# Side-chain swaps in an antibody Fv directed at a DUF402 protein

The target was a DUF402 domain-containing protein from Bacillota: MNVDYIDFKTVSLTSKLDTSIGAELQLTQTGKVSVKLPEEWSGFAFLYLNIVIHDPEDKYFVFDITTETVIKLPDDVKEFSEEAMNAGMEIAQDKTFEAIRGISVAMGINELDLSGK

The starting Fv, numbered sequentially along each chain, was: VH: EVQLVESGGGLVQPGGSLRLSCAASGFTFSLYNMNWVRQAPGKGLEWVGEISNLLYGGTTHYAESVKGRFTISRDDSKNSLYLQMNSLKTEDTAVYYCARDTRVVKSKKPSPLNEMPWGQGTTVTVSS VL: DIVMTQTPLSLSVTPGQPASISCKSSQSLVLVDLFTYLNWVLQKPGQSPQRLIYEASNRDSGVPDRFSGSGSGTDFTLKISRVEAEDVGVYYCMQNLRLWTFGQGTKLEIK

In silico complex, binder last:
């Protein structure tokens, strides 16, 4: 399914880094996606992607980001389906990883490596 | 119709190993985080662990009670979720369920993405 | 870990009477997307668990309207306006904001 990218925003960001640790941190991540549809069907969907990158005990490092990605489905599509979800998630993930990379640089930490996903 | 079907349960001695499978159908398996939940006889539900979908890196998380002994994996090409259980203890005796994580879709129309299906469960008995 | 605490742990109800179950989480279950990651799950005798309520107050398909969920943040309530015989089972609150955590369960019996 071909969807149009409309807009992207980082709508929440929370981070913690305890620089007192003298050892290498092992990190993990979790993700959630939710979708808001307009009250009347218009072909627009608002995808919210939440990614948390953290050490397992949340002791030294937490990076919690939520993004909003707006997509437009083709005019002949009359409902939001799993196919639409998959297409939207690929765009939302792509934009969100780009944002994470930029934010990590701005924070003065090594670029977070998501290539292994 | 969405279905989750667990298999591979049985009787095993303490210290033994067992591998559970969960076969999924009726939905796009690759889009969902998947969970294992267990219930010891006469007890409540206990979360065992999750595996995220591969778009989030396929990361796994475990309850402290099973960490280091249990391994969750998935094969999206086979619509299958697995639980490898090693170094089994008598307290691991339970019915094991697989369950699909839900999506939250705010809309006027009900969405199948909001469903949280559970399997029927498979019984693991760890006894000498 | 998010801890879920249910009260009461056991409830005996005369048919046709209301029932109420409380659930408290150790931290807010509302994310910035304004979704509330609180679910109510019922396990009837001899059956697999099944969800009744998602996002604190939304009934799943096929769930009778005598079941209602409410609450915000950390305090949640499941109400059954008129208990029926088929409502017997164990009710769990469950969060899915960060991993999954279940409450202890509330066993509902008919008096």
């Amino acid at each position: 399914m071909n969807v149009d990218y409309i807009d992207f925003k980082t709508v929440s960001l929370t981070s913690k880094l305890d620089t007192s640790i003298g050892a290498e941190l092992q990190l993990t991540q979790t993700g959630k996606v939710s979708v808001k549809l307009p009250e009347e069907w218009s072909g627009f969907a608002f995808l919210y992607l939440n990614i948390v990158i953290h050490d397992p005990e949340d002791k030294y490092f937490v990076f919690d980001i939520t993004t909003e990605t707006v997509i437009k489905l083709p005019d002949d599509v009359k409902e939001f389906s799993e196919e639409a979800m998959n297409a939207g998630m690929e765009i939302a993930q792509d934009k969100t990883f780009e944002a994470i990379r930029g934010i990590s640089v701005a924070m003065g930490i090594n670029e977070l490596d998501l290539s292994g996903k | 119709e969405v279905q989750l079907v667990e298999s591979g349960g049985g009787l095993v001695q303490p210290g033994g190993s067992l591998r559970l499978s969960c076969a999924a159908s009726g939905f796009t398996f690759s889009l969902y985080n998947m969970n294992w939940v267990r219930q010891a006889p006469g007890k409540g539900l206990e979360w065992v662990g999750e595996i995220s979908n591969l778009l989030y890196g396929g990361t796994t998380h475990y309850a402290e009670s099973v960490k280091g002994r249990f391994t969750i994996s998935r094969d999206d090409s086979k619509n299958s979720l697995y639980l490898q259980m090693n170094s089994l203890k008598t307290e691991d005796t339970a019915v094991y369920y697989c369950a699909r994580d839900t999506r939250v879709v705010k809309s006027k129309k009900p969405s199948p993405l909001n469903e949280m299906p559970w399997g029927q469960g498979t019984t693991v008995t760890v006894s000498s | 870990d998010i801890v879920m605490t249910q009260t009461p742990l056991s409830l005996s109800v005369t048919p046709g009477q209301p029932a109420s179950i409380s659930c408290k989480s150790s931290q807010s279950l509302v994310l910035v997307d304004l979704f509330t990651y609180l679910n109510w799950v019922l396990q009837k005798p001899g059956q697999s668990p099944q969800r009744l309520i998602y996002e604190a107050s939304n009934r799943d398909s096929g769930v009778p309207d005598r079941f209602s969920g409410s609450g915000s943040g950390t305090d949640f309530t499941l109400k059954i306006s008129r208990v029926e015989a088929e409502d017997v089972g164990v009710y769990y609150c469950m969060q899915n904001l960060r991993l999954w955590t279940f409450g202890q369960g509330t066993k509902l019996e008919i008096k």

Every structure and effect reported here came from computational prediction of the complex, and none was measured.

(1) The first mutant carried light-chain Val32Ile in CDR-L1, where valine rested against target Ser12 and Thr66. Predicted binding was essentially unchanged, so the starting design remained the parent sequence. Isoleucine kept both contacts and also reached target Val11, while heavy-chain Lys108 settled against target Glu39. The target's strands apparently had room for another methyl group but offered little in return.

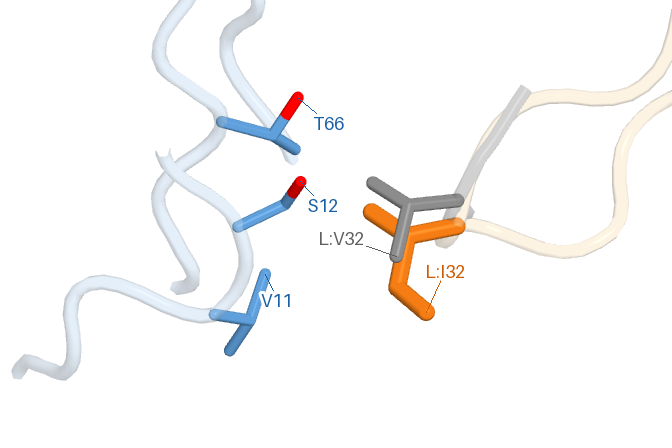
Light-chain Val32Ile, with the old side chain in gray, the new one in orange, and target Val11, Ser12 and Thr66 in blue. In every panel, a dashed line is a polar contact in that particular model; the text counts only contacts that most of the models share.

(2) Heavy-chain Lys108Glu reversed the charge of a CDR-H3 residue that only grazed target Glu39. The swap was predicted to leave binding much as it was and was set aside. The new glutamate lay near the like charge of target Glu39, but flexible side chains at the edge of an interface can be screened by water, which may explain the tolerance.

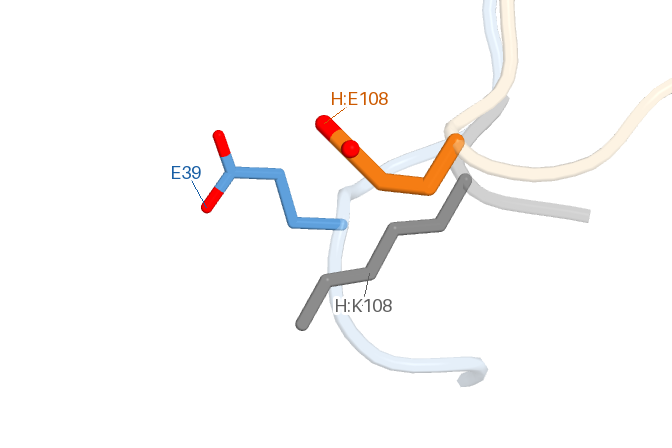
Heavy-chain Lys108Glu beside target Glu39.

(3) Heavy-chain Gly58Glu added an acidic side chain at a CDR-H2 position with no lasting target contact. No appreciable change in binding was predicted, and glycine stayed. The glutamate also found no partner. Light-chain Asp33 and Phe35 picked up contacts with target Lys36, without evident benefit.

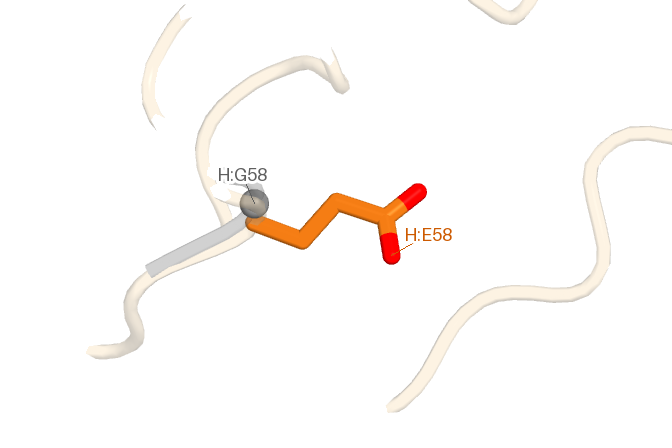
Heavy-chain Gly58Glu, with no target residue near enough to be drawn.

(4) In CDR-H3, heavy-chain Leu113Ile altered a residue lying against target Phe80, Glu82 and Met85, where a loop led into a helix. The mutant matched the parent sequence in predicted binding and was not retained. Isoleucine held those contacts and added target Ser81, while heavy-chain Val105 and Ser107 lost their packing on target Val35 and Leu37, respectively. The two similarly sized hydrophobic residues seemed interchangeable here.

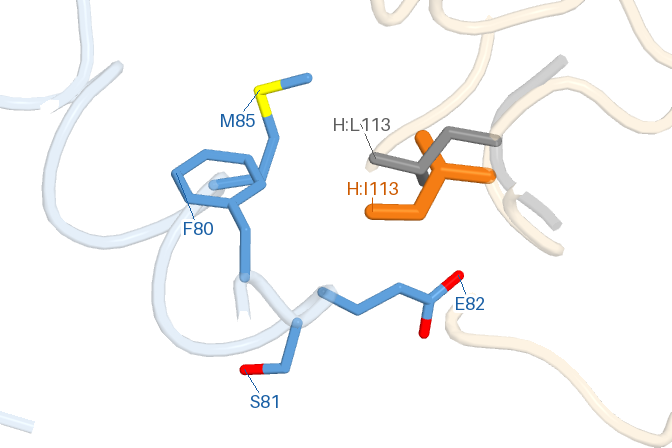
Heavy-chain Leu113Ile with target Phe80, Ser81, Glu82 and Met85.

(5) Heavy-chain Gly58Ala placed a methyl group on the CDR-H2 glycine that stood clear of the target. This was predicted neither to boost nor to diminish binding, and the parent sequence was kept. Alanine made no stable contact either. Since glycine, alanine and glutamate behaved alike, the position probably contributed little to recognition.

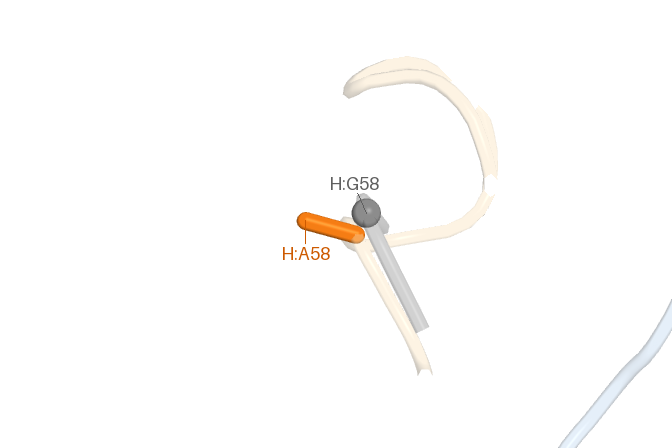
Heavy-chain Gly58Ala, with no target residue within drawing range.

(6) Heavy-chain Val104Leu lengthened a CDR-H3 residue that touched target Ser34 and formed a backbone-to-backbone hydrogen bond with target Val35. The swap was predicted to boost binding, and this mutant became the parent sequence. Leucine preserved the hydrogen bond but no longer packed against target Ser34, so the contacts did not explain the gain. One possibility was that moving the side-chain branch away from the backbone eased the loop's fit along the target strand.

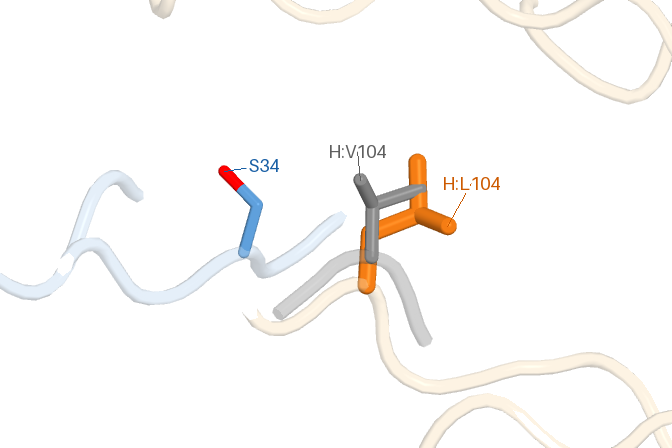
Heavy-chain Val104Leu next to target Ser34.

(7) Heavy-chain Arg103Ile changed the adjacent CDR-H3 residue, whose side chain leaned on target Val33. It was predicted to boost binding by a large margin and joined heavy-chain Leu104 in the parent sequence. Isoleucine touched the same valine. Elsewhere, heavy-chain Asn33 gained a hydrogen bond to the backbone of target Gly31, and heavy-chain Thr28 and Leu31 gained packing on target Glu82 and Met85, respectively, although heavy-chain Leu113 drew away from target Phe80. Arginine had made no salt bridge to repay the cost of holding a charge against a nonpolar surface. A compact, uncharged residue probably removed that cost and let the neighboring loops sit more closely.

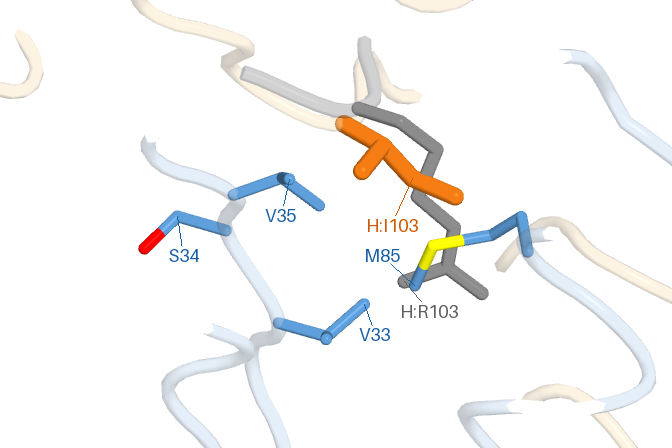
Heavy-chain Arg103Ile with target Val33, Ser34, Val35 and Met85.

(8) Heavy-chain Ser111Asn replaced a CDR-H3 serine that had no consistent partner on the target. Predicted binding held level, and the swap was dropped. Asparagine formed a hydrogen bond to the backbone of target Phe80, and heavy-chain Ile103 and Leu113 gained packing on target Met85 and Phe80, respectively. The new bond may simply have replaced one to water, yielding little net benefit.

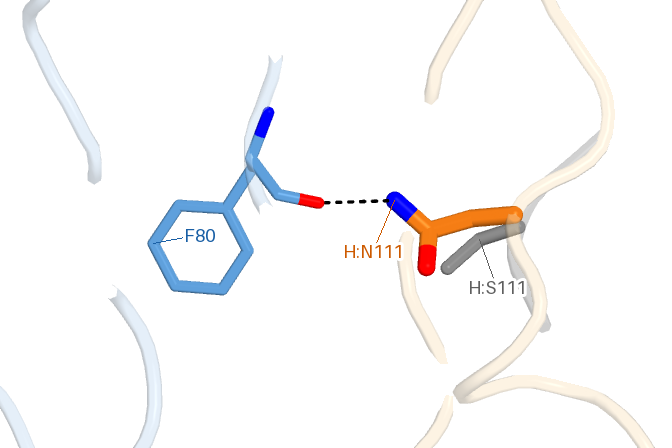
Heavy-chain Ser111Asn near target Phe80.

(9) Heavy-chain Leu54Lys introduced a positive charge in CDR-H2, at a leucine that did not steadily engage the target. The predicted effect on binding was negligible, so leucine remained. Lysine likewise stayed off the target, which probably explained why such different chemistry was accepted. Nearby, heavy-chain Tyr56 gained a hydrogen bond to the backbone of target Lys32.

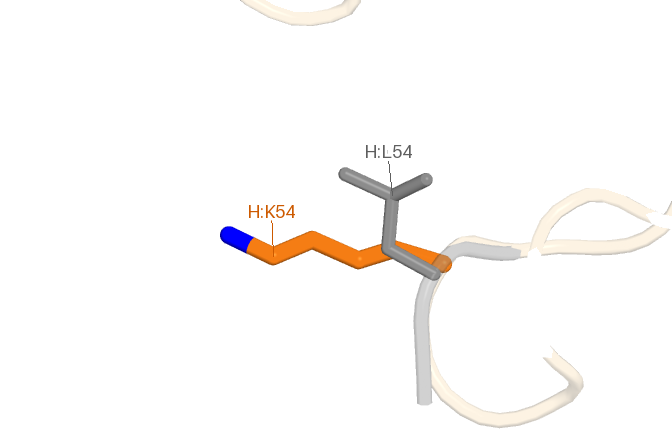
Heavy-chain Leu54Lys, with no target residue close enough to appear.

(10) The mutant heavy-chain Leu55Phe + heavy-chain Ile103His altered two loops. In CDR-H2, the leucine touched target Met89 and Gln93 and hydrogen-bonded to the latter through its backbone, while the CDR-H3 isoleucine touched target Val33. Together the swaps left predicted binding about the same, and neither was adopted. Phenylalanine kept the leucine's contacts and spread along the helix to target Asn86 and Glu90. Histidine lay against target Val33 and Met85 and hydrogen-bonded to the valine's backbone. Broader contact thus brought no evident advantage, although this pair alone could not exclude opposing effects.

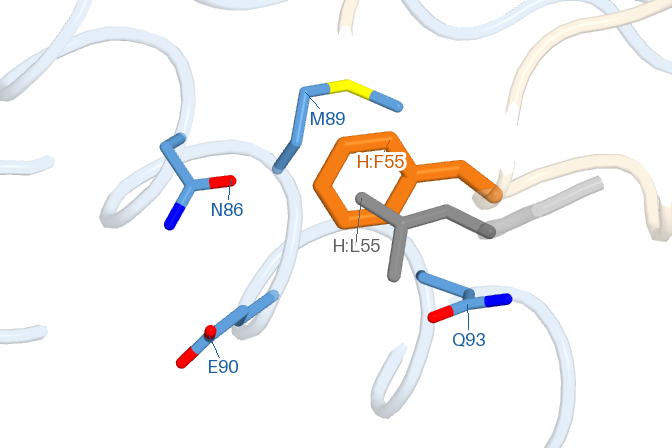
Heavy-chain Leu55Phe with target Asn86, Met89, Glu90 and Gln93.

(11) Heavy-chain Leu31Tyr + light-chain Asn96Asp changed a CDR-H1 leucine seated on target Glu82, Met85 and Asn86, and a CDR-L3 asparagine whose backbone hydrogen-bonded to target Lys32. The combination was predicted to diminish binding and was discarded. Aspartate preserved the backbone bond without forming a salt bridge, and tyrosine kept the leucine's contacts except target Met85. Among other shifts, heavy-chain Asn33 lost its bond to target Gly31, and heavy-chain Thr28 and Tyr56 lost packing on the helix. The bulky ring may have fitted that helix poorly, or the aspartate may have carried an uncompensated charge, but neither swap was tested alone.

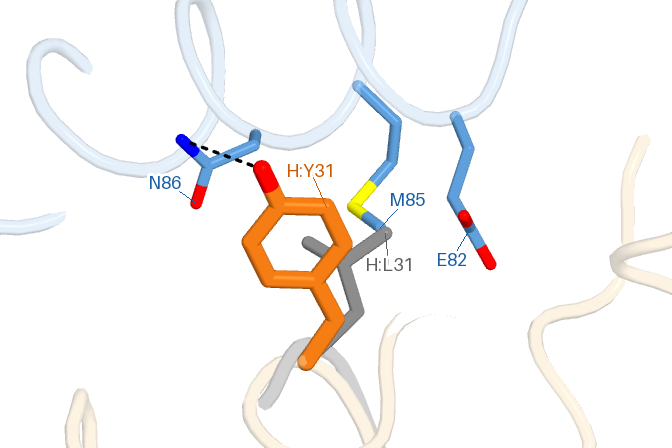
Heavy-chain Leu31Tyr with target Glu82, Met85 and Asn86.

(12) Heavy-chain Thr28Lys replaced a CDR-H1 threonine that touched target Glu82 and hydrogen-bonded to it through both backbone and side chain. Binding was predicted to be comparable, and the parent sequence stood. Lysine gave up the side-chain bond, kept the backbone bond and packing, and reached target Asn86, but formed no salt bridge. The backbone bond, available to either residue, may have mattered more than the hydroxyl.

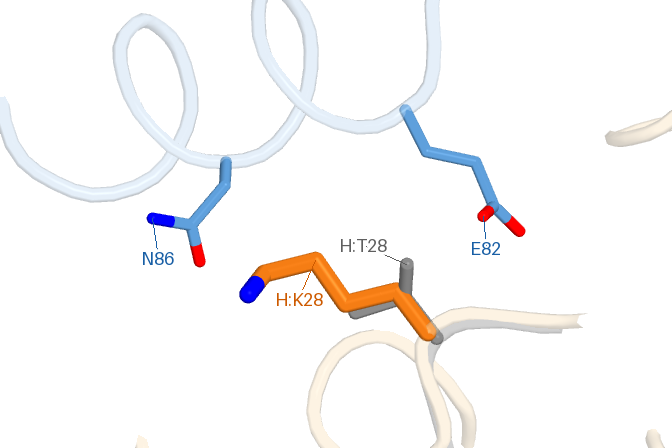
Heavy-chain Thr28Lys beside target Glu82 and Asn86.

(13) Heavy-chain Ile103His was also examined alone, at the position facing target Val33. Predicted binding hardly moved, and isoleucine was retained. Histidine hydrogen-bonded to the backbone of target Val33 and rested on target Met85 and Met89, while heavy-chain Leu31 and Leu113 lost some packing on the helix. Histidine is mostly neutral at physiological pH, so its parity with isoleucine suggested that the earlier gain came from removing arginine's charge or length.

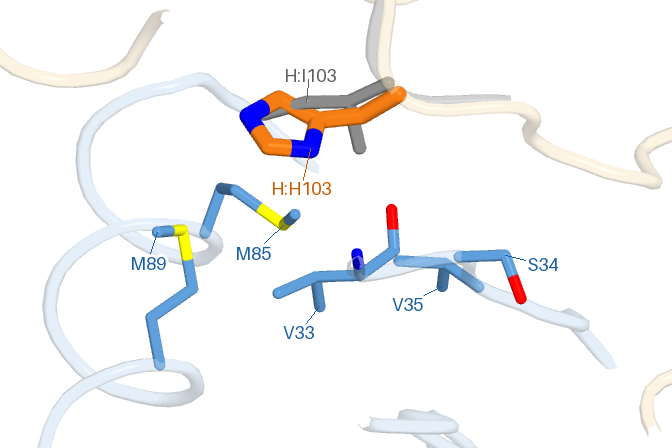
Heavy-chain Ile103His with target Val33, Ser34, Val35, Met85 and Met89.

(14) Light-chain Arg98Ser shortened a CDR-L3 residue with no persistent target contact in the parent sequence. The swap was neutral for predicted binding and was not carried forward. Serine made no contact either, though heavy-chain Ile103 gained packing on target Met85. In this background, the arginine's charge appeared dispensable.

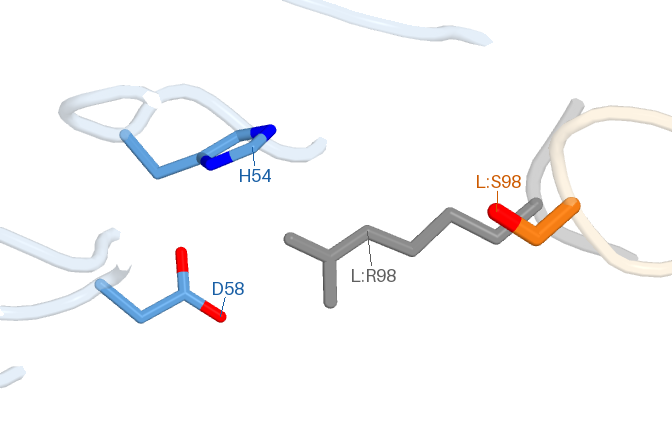
Light-chain Arg98Ser shown with target His54 and Asp58.

(15) Heavy-chain Leu55Thr + heavy-chain Tyr56Phe changed adjacent CDR-H2 residues. The leucine lay on target Met89 and Gln93, with a backbone hydrogen bond to the latter. The tyrosine touched target Gly31, Val33, Leu49 and Met89, and its backbone bonded to target Gln29. The pair was predicted to boost binding and entered the parent sequence. Threonine kept the leucine's packing but bonded to target Gln93 through its side chain. Phenylalanine retained target Gln29, Gly31 and Leu49 as partners and exchanged target Val33 and Met89 for Lys32 and Ile51. Farther away, light-chain Leu34 and Phe35 gained packing on target Tyr48, while light-chain Asp33 lost its bond to target Ser34. A ring without a hydroxyl may have suited the nonpolar strand surface, and threonine the polar glutamine, but their contributions could not be separated.

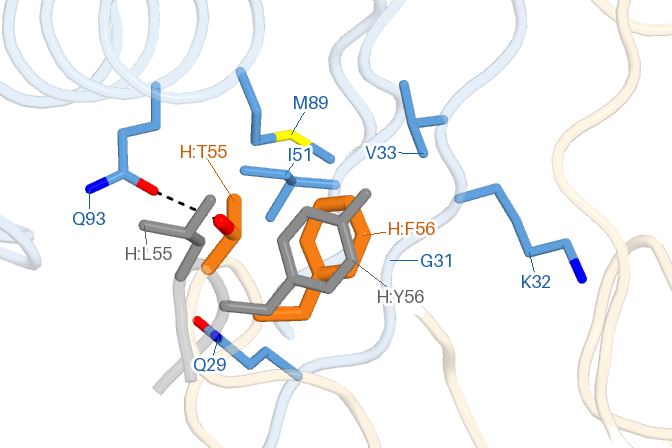
Heavy-chain Leu55Thr + heavy-chain Tyr56Phe with target Gln29, Gly31, Lys32, Val33, Ile51, Met89 and Gln93.

The best design overall combined heavy-chain Leu55Thr + Tyr56Phe + Arg103Ile + Val104Leu with an unchanged light chain. These swaps were predicted to boost binding greatly over the start, and the interface was modelled with confidence.

Its sequence was: VH: EVQLVESGGGLVQPGGSLRLSCAASGFTFSLYNMNWVRQAPGKGLEWVGEISNLTFGGTTHYAESVKGRFTISRDDSKNSLYLQMNSLKTEDTAVYYCARDTILVKSKKPSPLNEMPWGQGTTVTVSS VL: DIVMTQTPLSLSVTPGQPASISCKSSQSLVLVDLFTYLNWVLQKPGQSPQRLIYEASNRDSGVPDRFSGSGSGTDFTLKISRVEAEDVGVYYCMQNLRLWTFGQGTKLEIK

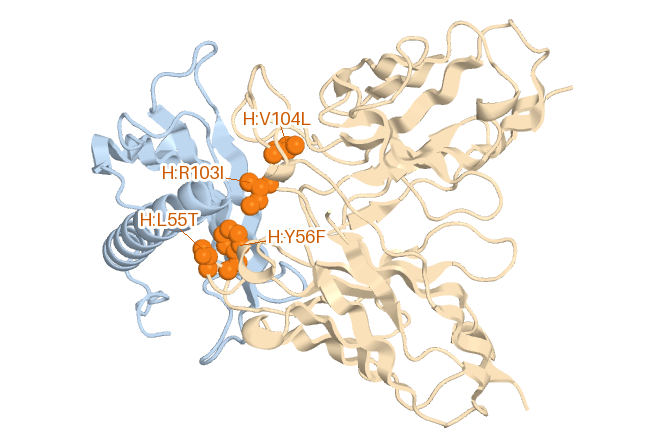
The whole final complex, with the target in pale blue, the binder in pale orange, and side chains that differ from the start as orange spheres.

The predictions favored a binder whose CDR-H3 paired with the backbone of target Val35 and Leu37 through heavy-chain residues 104 and 106, with leucine preferred to valine at 104. The strongest preference was at heavy-chain 103, where the nonpolar patch of target Val33 and Met85 suited isoleucine or histidine over arginine. In CDR-H2, the favored combination was a small hydrogen-bonding threonine at heavy-chain 55, facing target Gln93, and a nonpolar aromatic ring at heavy-chain 56, against target Leu49 and Ile51.

Around this center, the best model placed aliphatic heavy-chain Leu31 and Leu113 on the target helix, the hydroxyl-bearing heavy-chain Thr28 and Tyr32 at target Glu82, and acidic heavy-chain Asp101 opposite target Lys32. Hydrophobic CDR-L1 residues covered target Tyr48. Light-chain Arg98 now engaged target Asn50 and Asp64, so its earlier dispensability might no longer hold. The predictions argued against arginine at heavy-chain 103 and against combining heavy-chain Tyr31 with light-chain Asp96, and they gave no reward for swaps at the non-contacting heavy-chain positions 54 and 58, or for extra contacts in themselves.